Residue replacements in a minibinder for a Mycoplasmoidales restriction endonuclease subunit S

Target, restriction endonuclease subunit S (possibly a single domain of it): MDSNNNGKYCFFDRSQIVKHSDKYLFDCEAIIIPGEGTDFIPKYFHGKFDLHQRCYKIESNNPNVNTKYLYYNILKNKDYFSLVATGSTVPSLRLSNFQNFELTIHDLPTQQHIVNTILILFLKFL

Starting 65-residue binder: QRKVRPTDLLFTITEAFRLPNGDDLVIRYTTWLDADGKRVYEIDFIYLAPGEPPRLLRRIRYREQ

Computed backbone of the complex, before any changes:
């Protein structure tokens, strides 16, 4: 899988460093999570991007779930993913690891309030 | 407020593979609840080539036991 750091579009691979590509595969709001490694830190992105074969793109299809709310819940629980990942040389996530993850769902206005509060706090302390 | 599992959120999870010819194979995993409240799983194999519309090569659908 090749990247081009002079490319127009974000390219997400296993590393924490966002690379670039001359092409894009997707144009959407999504959560990007590495499928292998040690940290499993998710990224949030909305726009056009390319994706490496060792990464997962996650979208909610549920109109009652805000995508940023889902992102923050996955980020809050990144240690769970590190715990359940398997493999001695390079830990890897499987689809079932996401199936066993639980979160609390509030109504949409409450989800949006939580997301907005997190954003305000990040802006204050950056 | 209620607790749910991520699969109860009707997830779409996608991975992509760059082929030797530079085209891409996309595998898309979708989960939803049918009218009877049972989980349905769908797997799409999608071929992407420059200048062409996405082409669905195969769809597999099954229900949770």
């Amino acid at each position: 899988m090749d990247s081009n750091n002079n490319g127009k579009y974000c390219f997400f691979d296993r590393s924490q460093i966002v690379k670039h590509s001359d092409k894009y595969l997707f144009d959407c709001e999504a959560i990007i999570i590495p499928g292998e490694g040690t940290d499993f830190i998710p990224k949030y992105f909305h726009g056009k991007f390319d994706l490496h074969q060792r990464c997962y793109k996650i979208e909610s299809n549920n109109p009652n779930v805000n995508t940023k709310y889902l992102y923050y819940n996955i980020l809050k629980n990144k240690d769970y993913f590190s715990l359940v990942a398997t493999g001695s040389t390079v830990p890897s996530l499987r689809l079932s690891n996401f199936q066993n993850f639980e979160l609390t769902i509030h109504d949409l206005p409450t989800q949006q309030h939580i997301v907005n509060t997190i954003l305000i706090l990040f802006l204050k302390f950056l | 407020q209620r607790k749910v599992r991520p699969t109860d959120l009707l997830f779409t999870i996608t991975e992509a593979f760059r082929l030797p010819n530079g085209d891409d194979l996309v595998i898309r995993y979708t989960t939803w609840l049918d009218a009877d409240g049972k989980r349905v799983y769908e797997i799409d194999f999608i071929y992407l080539a420059p200048g062409e519309p996405p082409r669905l090569l195969r769809r597999i659908r099954y229900r949770e036991q």

The structures were all modelled, so read every effect on binding as a prediction, not a measurement.

1. The first mutant was A16R, made with the starting design as the template. Binder A16, on the second strand, only grazed target L25, F26, L51, H52 and Q53. Against the target, the mutant was predicted to perform worse than the template. It could not be placed reliably, so there were no new contacts to inspect. Arginine may have been too bulky for that spot as the strand then lay.

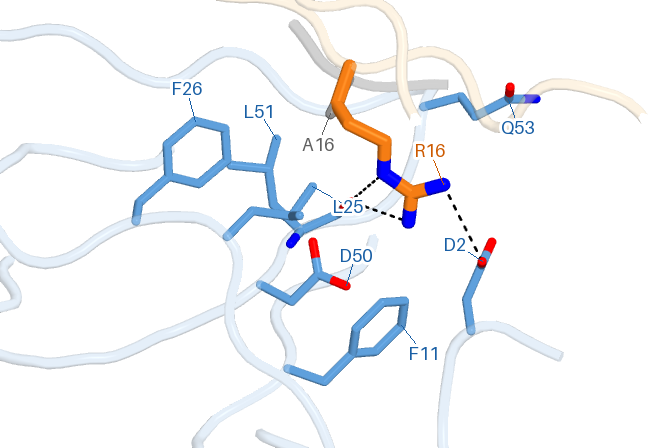
A16R with target residues including L25, D50, L51 and Q53, showing the old side chain in gray, the new one in orange and the target's residues in blue. In every panel, a dashed line is a polar contact in that particular model; the text goes by what most predictions agree on, which may be fewer bonds.

2. L9W+T12S changed binder L9, a loop residue resting on target V65 and I105, and T12, which packed on target E59, paired with its backbone and hydrogen-bonded to target N61. Predicted binding resembled the template's, and neither replacement was kept. W9 touched target V65, L70 and L103, while binder F11 lost L70. S12 held the hydrogen bonds but not the packing. The gains and losses may simply have cancelled.

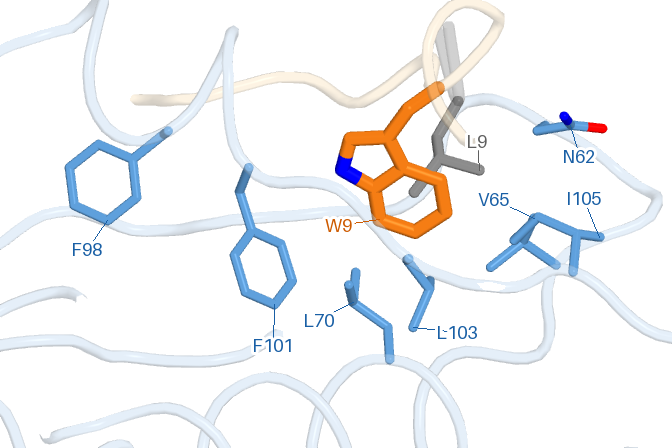
L9W with target V65, L70, L103 and I105.

3. K3R replaced a first-strand binder lysine that barely reached target E102, L103 and T104. It was predicted to leave the binder just as able to bind, so the template stood. R3 did form a salt bridge with target E102, but such pairs often add little when water competes for both charges.

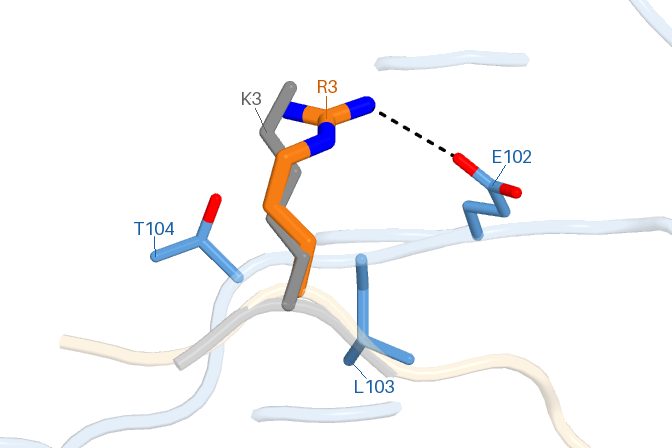
K3R with target E102, L103 and T104.

4. P6L altered the binder loop after the first strand, where the proline lay against target F101. With this replacement, the binder ranked above the template in predicted binding and took its place. L6 packed on target L70 and made a backbone hydrogen bond with F101. Binder K3 and R5 also settled against target E102, and binder L10 gained a backbone bond with target N62. Leucine has the backbone NH that proline lacks, plus a longer hydrophobic reach, and both plausibly helped.

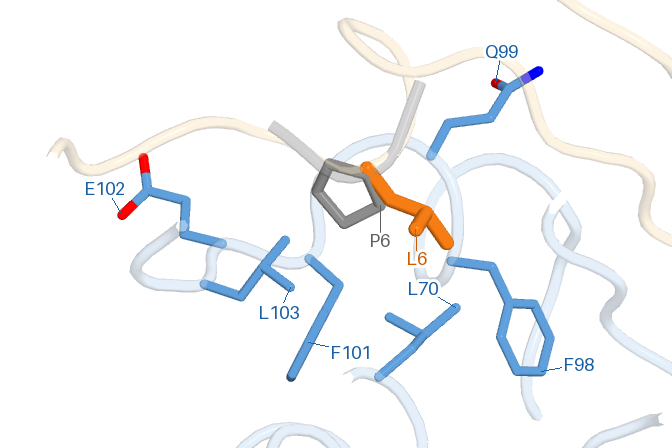
P6L with target L70, F98, F101 and L103.

5. A16R+E52R combined a replacement of binder A16, now backbone-bonded to target Q53, with one of E52, a loop residue with no lasting target contact. With both swapped in, the binder ended up far weaker in the prediction and was dropped. No dependable pose emerged. R16 was the likelier cause given mutant 1, though E52R was never tested alone.

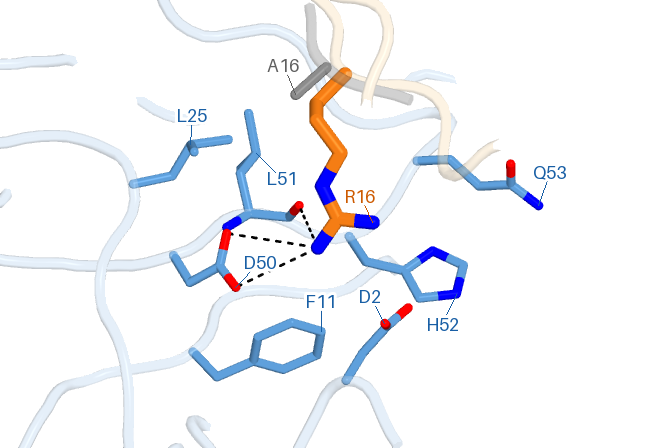
A16R with target L25, D50, L51, H52 and Q53.

6. T14I replaced a second-strand binder threonine that packed on target F26 and K57 and paired with the K57 backbone. The mutant was predicted to bind less strongly, and the template was retained. I14 made the same contacts, so they did not explain the decline. A hydroxyl may have suited the neighborhood of the lysine better than a purely hydrophobic group.

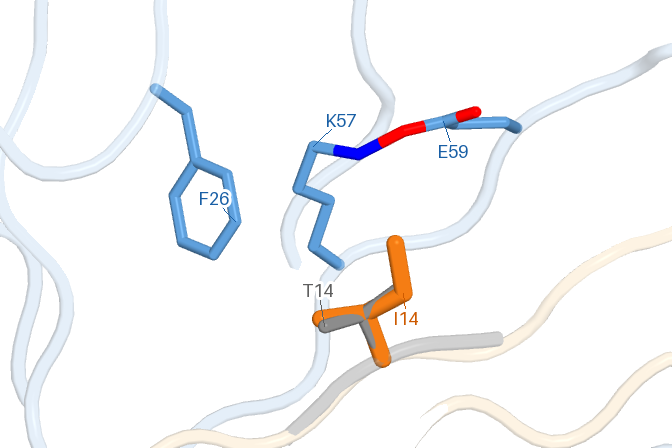
T14I with target F26, K57 and E59.

7. V4I+R18E touched both ends of the interface. Binder V4 paired with the backbone of target L103 and packed on L103 and I105. Binder R18 formed a salt bridge with target D50 while lying against the like-charged target K23. Against the target, the mutant was expected to perform far worse than the template and was discarded. Its placement was uncertain. E18 could have repelled D50, or I4 could have crowded the strand pairing.

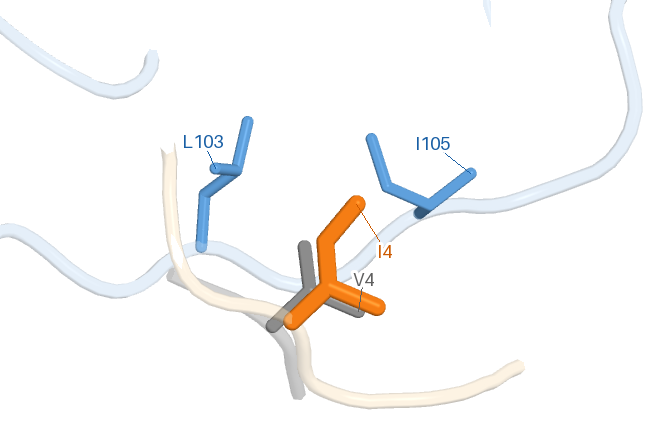
V4I with target L103 and I105.

8. R2L+A16R replaced binder R2, which packed on target I105 and paired with its backbone, and A16, backbone-bonded to target Q53. Computed binding trailed the template's by a wide margin, so neither was kept. With no reliable complex to examine, and R16 already suspect on this template, little could be concluded about L2.

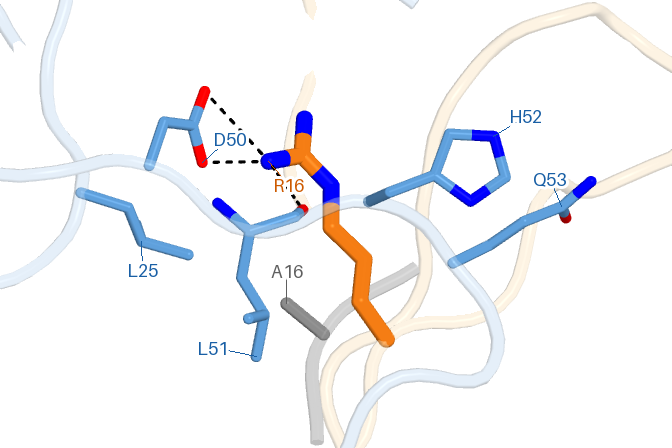
A16R with target L25, D50, L51, H52 and Q53.

9. Q1I changed the binder's N-terminal residue, which lay on target T104 and H106 and hydrogen-bonded to H106. It was predicted to leave the binder less able to bind and was not adopted. I1 kept the packing but lost the hydrogen bond, a plausible cost in this pose. Elsewhere, binder R5 came off target E102, and the backbone of binder L9 gained a bond to target N62.

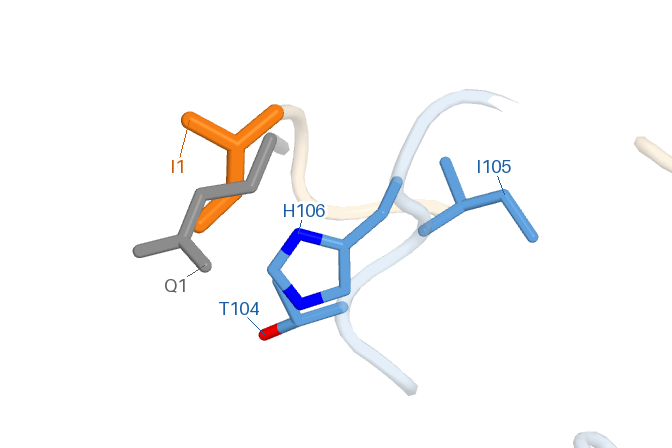
Q1I with target T104, I105 and H106.

10. Q1M+R18E replaced the same binder glutamine, the partner of target H106, along with R18, the salt-bridge partner of target D50. With this pair, the binder ranked far below the template in predicted binding and was set aside. The model found no convincing pose. Since mutant 7 also carried R18E, suspicion fell on a negative charge near D50, although that replacement was never isolated.

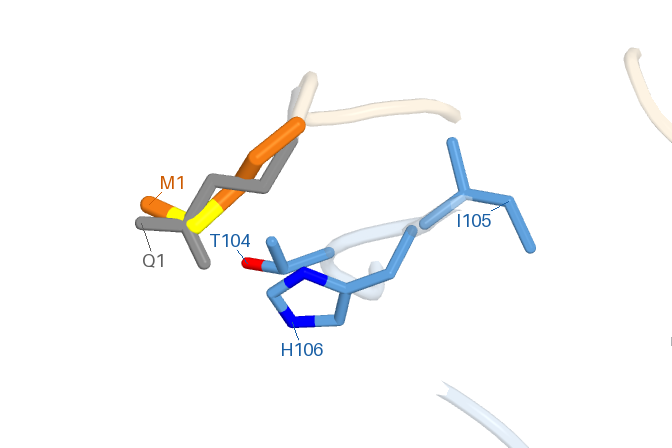
Q1M with target T104, I105 and H106.

11. Q1M+A16R replaced binder Q1, hydrogen-bonded to target H106, and A16, backbone-bonded to target Q53. Swapping these in gave a much weaker predicted binder, and the template stayed. Again the pose was unresolved, as it had been for every mutant so far that combined R16 with the original T14.

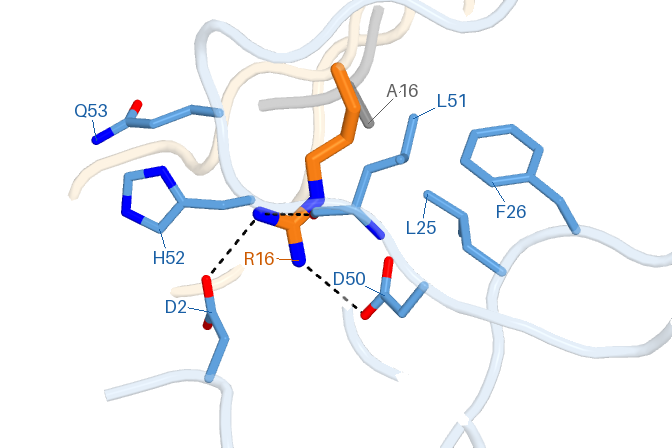
Q1M+A16R at position 16, with target L25, F26, D50, L51 and Q53.

12. T14I+A16R changed two neighbors on one face of the binder's second strand: T14, against target F26 and K57, and A16, backbone-bonded to target Q53. The mutant was predicted to bind far more strongly and became the template. The pose shifted. I14 now packed on target L25, H52 and Q53, roughly where A16 had begun. R16 formed a salt bridge with target D50 and hydrogen-bonded to the target L51 backbone, while its own backbone bonded to Q53. Binder L6 gained target I58 and I74, and binder T7 gained target F98. In exchange, binder Q1 left target H106, binder V4 stopped packing on target L103, and binder L10 lost its backbone pairing with target N61. The strand appeared to have slid by two residues, giving the isoleucine a partly hydrophobic seat and the arginine an acidic partner. Each replacement had lowered predicted binding alone, so they apparently needed each other to favor this register.

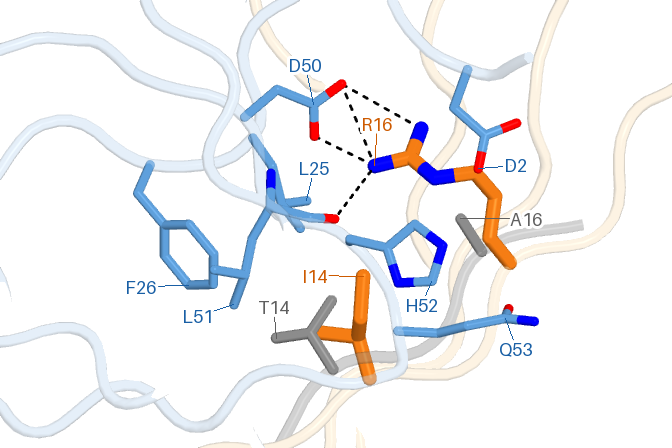
T14I+A16R with target L25, D50, L51, H52 and Q53, the old binder laid onto the new pose.

13. R5A+P53Q altered two binder loops. R5 packed and formed a salt bridge with target E102, while P53 only brushed target Y24. Against the target, the mutant was predicted to perform on par with the template, which was kept. A5 and Q53 of the binder made only glancing contact. Binder L6 gained target F98 and I14 gained target L51, while binder R28 lost a hydrogen bond to the target L25 backbone. As in mutant 3, a salt bridge to E102 seemed to count for little.

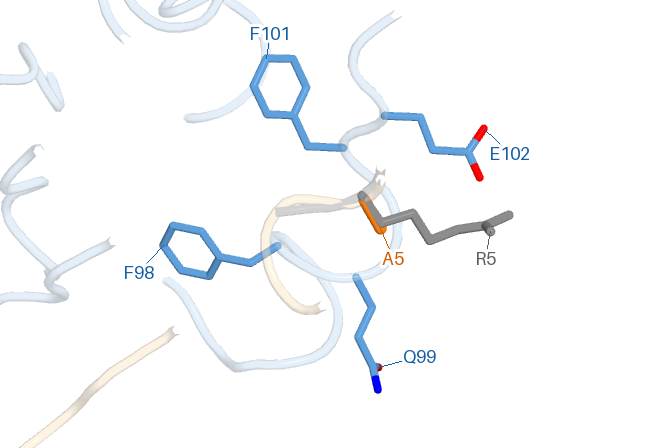
R5A with target F98, Q99, F101 and E102.

14. I14N+W32H replaced binder I14, seated on target L25, H52 and Q53, and W32, a third-strand residue just within reach of target N61. Predicted binding fell far short of the template's, and the pair was rejected. H32 had no persistent contact. N14 returned to the site T14 had occupied, packing on target F26 and K57 and hydrogen-bonding to K57, and binder V4 packed on target L103 again. A polar residue at 14 seemed to favor the old register, which suited R16 poorly, though W32H may have contributed.

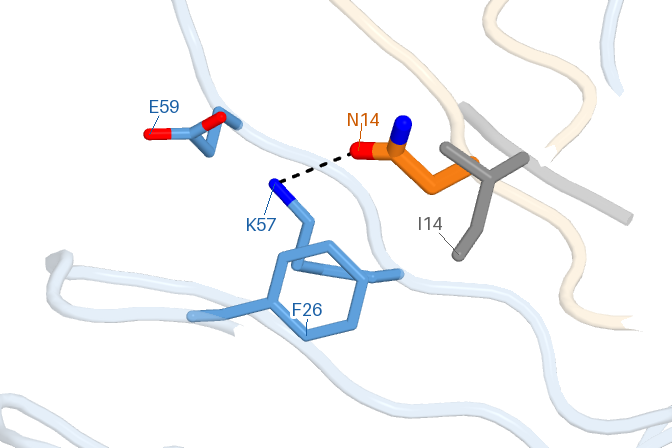
I14N with target F26, K57 and E59, the old binder laid onto the new pose.

15. K3S+L48F changed binder K3, which lay on target E102, and L48, a fourth-strand residue on target L25. The pair was expected to leave the binder less able to bind and was not carried forward. S3 hardly reached the target. F48 spread over target K23, Y24 and L25, but binder G22 lost its backbone bond to K23, binder P50 left target D22, and binder L9 left target S60. The ring may have pushed nearby loops away, or the shorter serine may have been the cost.

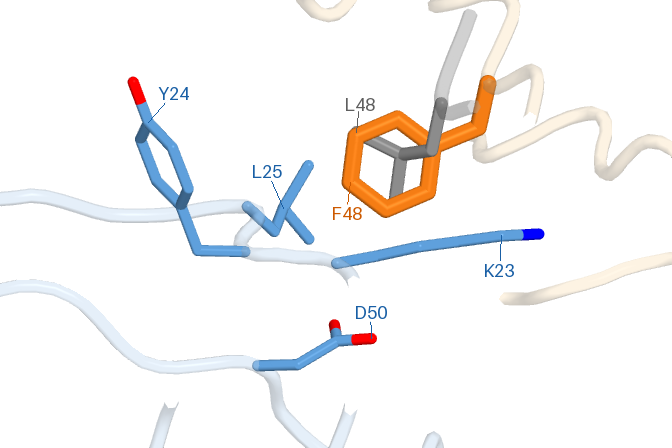
L48F with target K23, Y24, L25 and D50.

16. K3R+I14P replaced binder K3, against target E102, and I14, against target L25, H52 and Q53. With these, the binder ranked alongside the template in predicted binding and did not displace it. R3 still packed on E102, and P14 sat on target L25, L51 and Q53. Proline was probably tolerated because it is nonpolar and because, in the shifted register, position 14 no longer paired with the target K57 backbone.

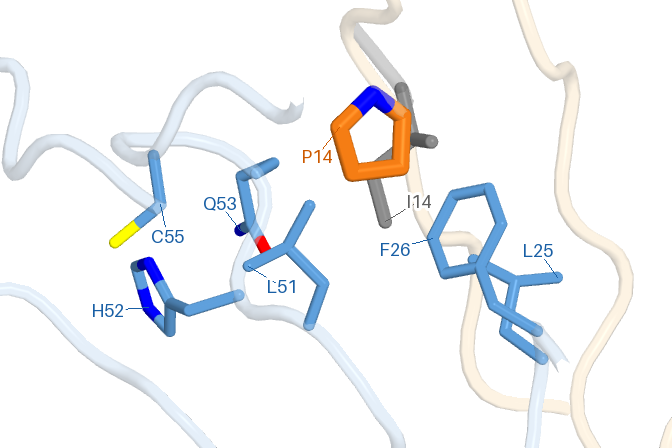
I14P with target L25, L51, H52 and Q53.

17. Q1M+E15L changed binder Q1, by now only skimming target T104, I105 and H106, and E15, a second-strand residue that barely met target Q53. With both swapped in, the binder ended up stronger in the prediction and became the template. M1 packed on T104, I105 and H106, while L15 remained marginal. Binder I14 gained target L51 and binder R16 gained target D2, though binder L6 lost its backbone bond with target F101. Glutamine had already left H106, so methionine could plausibly add packing without sacrificing a hydrogen bond. Removing the charge at 15 may also have helped, and the two effects were not separated.

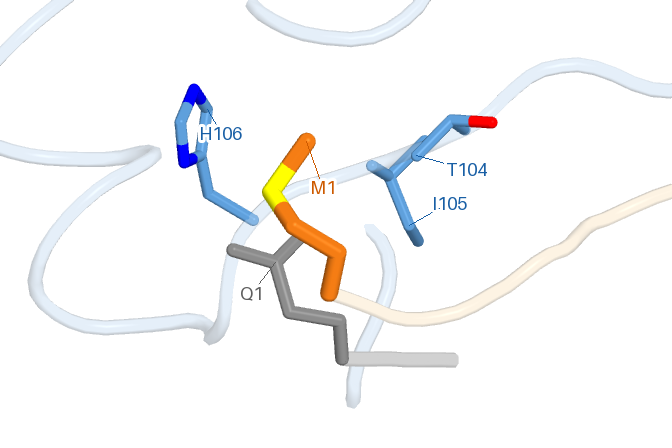
Q1M with target T104, I105 and H106.

The best design was mutant 17, which carried Q1M+P6L+T14I+E15L+A16R. It had a confidently modelled interface and was predicted to bind far better than the starting design.

Final sequence: MRKVRLTDLLFTIILRFRLPNGDDLVIRYTTWLDADGKRVYEIDFIYLAPGEPPRLLRRIRYREQ

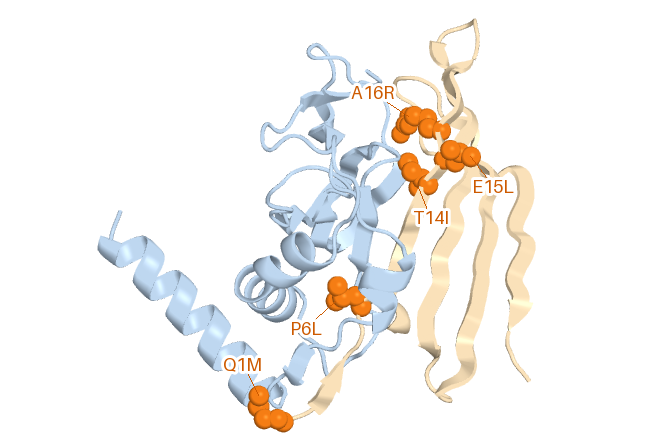
The whole final complex, with the target in pale blue, the binder in pale orange and the side chains that differ from the start as orange spheres.

For this target, the predictions favored a binder that paired with two target strands: binder R2 and V4 with target I105 and L103, and binder L10 and T12 with target E59 and K57. Between those pairings, they favored leucine over proline at binder position 6, which finished against target I58, I74, F98 and F101, while binder F11 covered target Y56, I58, L95 and F98. The largest predicted gain needed a nonpolar residue at binder position 14 (isoleucine, with proline tolerated) on target L25 and L51, together with arginine at 16 reaching target D50. In that pose, methionine at 1 and leucine at 15 were favored as a pair.

The predictions argued against R16 with a polar residue at 14, and against I14 without R16. Glutamate at binder position 18 and phenylalanine at 48 also looked unfavorable, though each was tested only alongside another replacement. Salt bridges to target E102 made little apparent difference to predicted binding.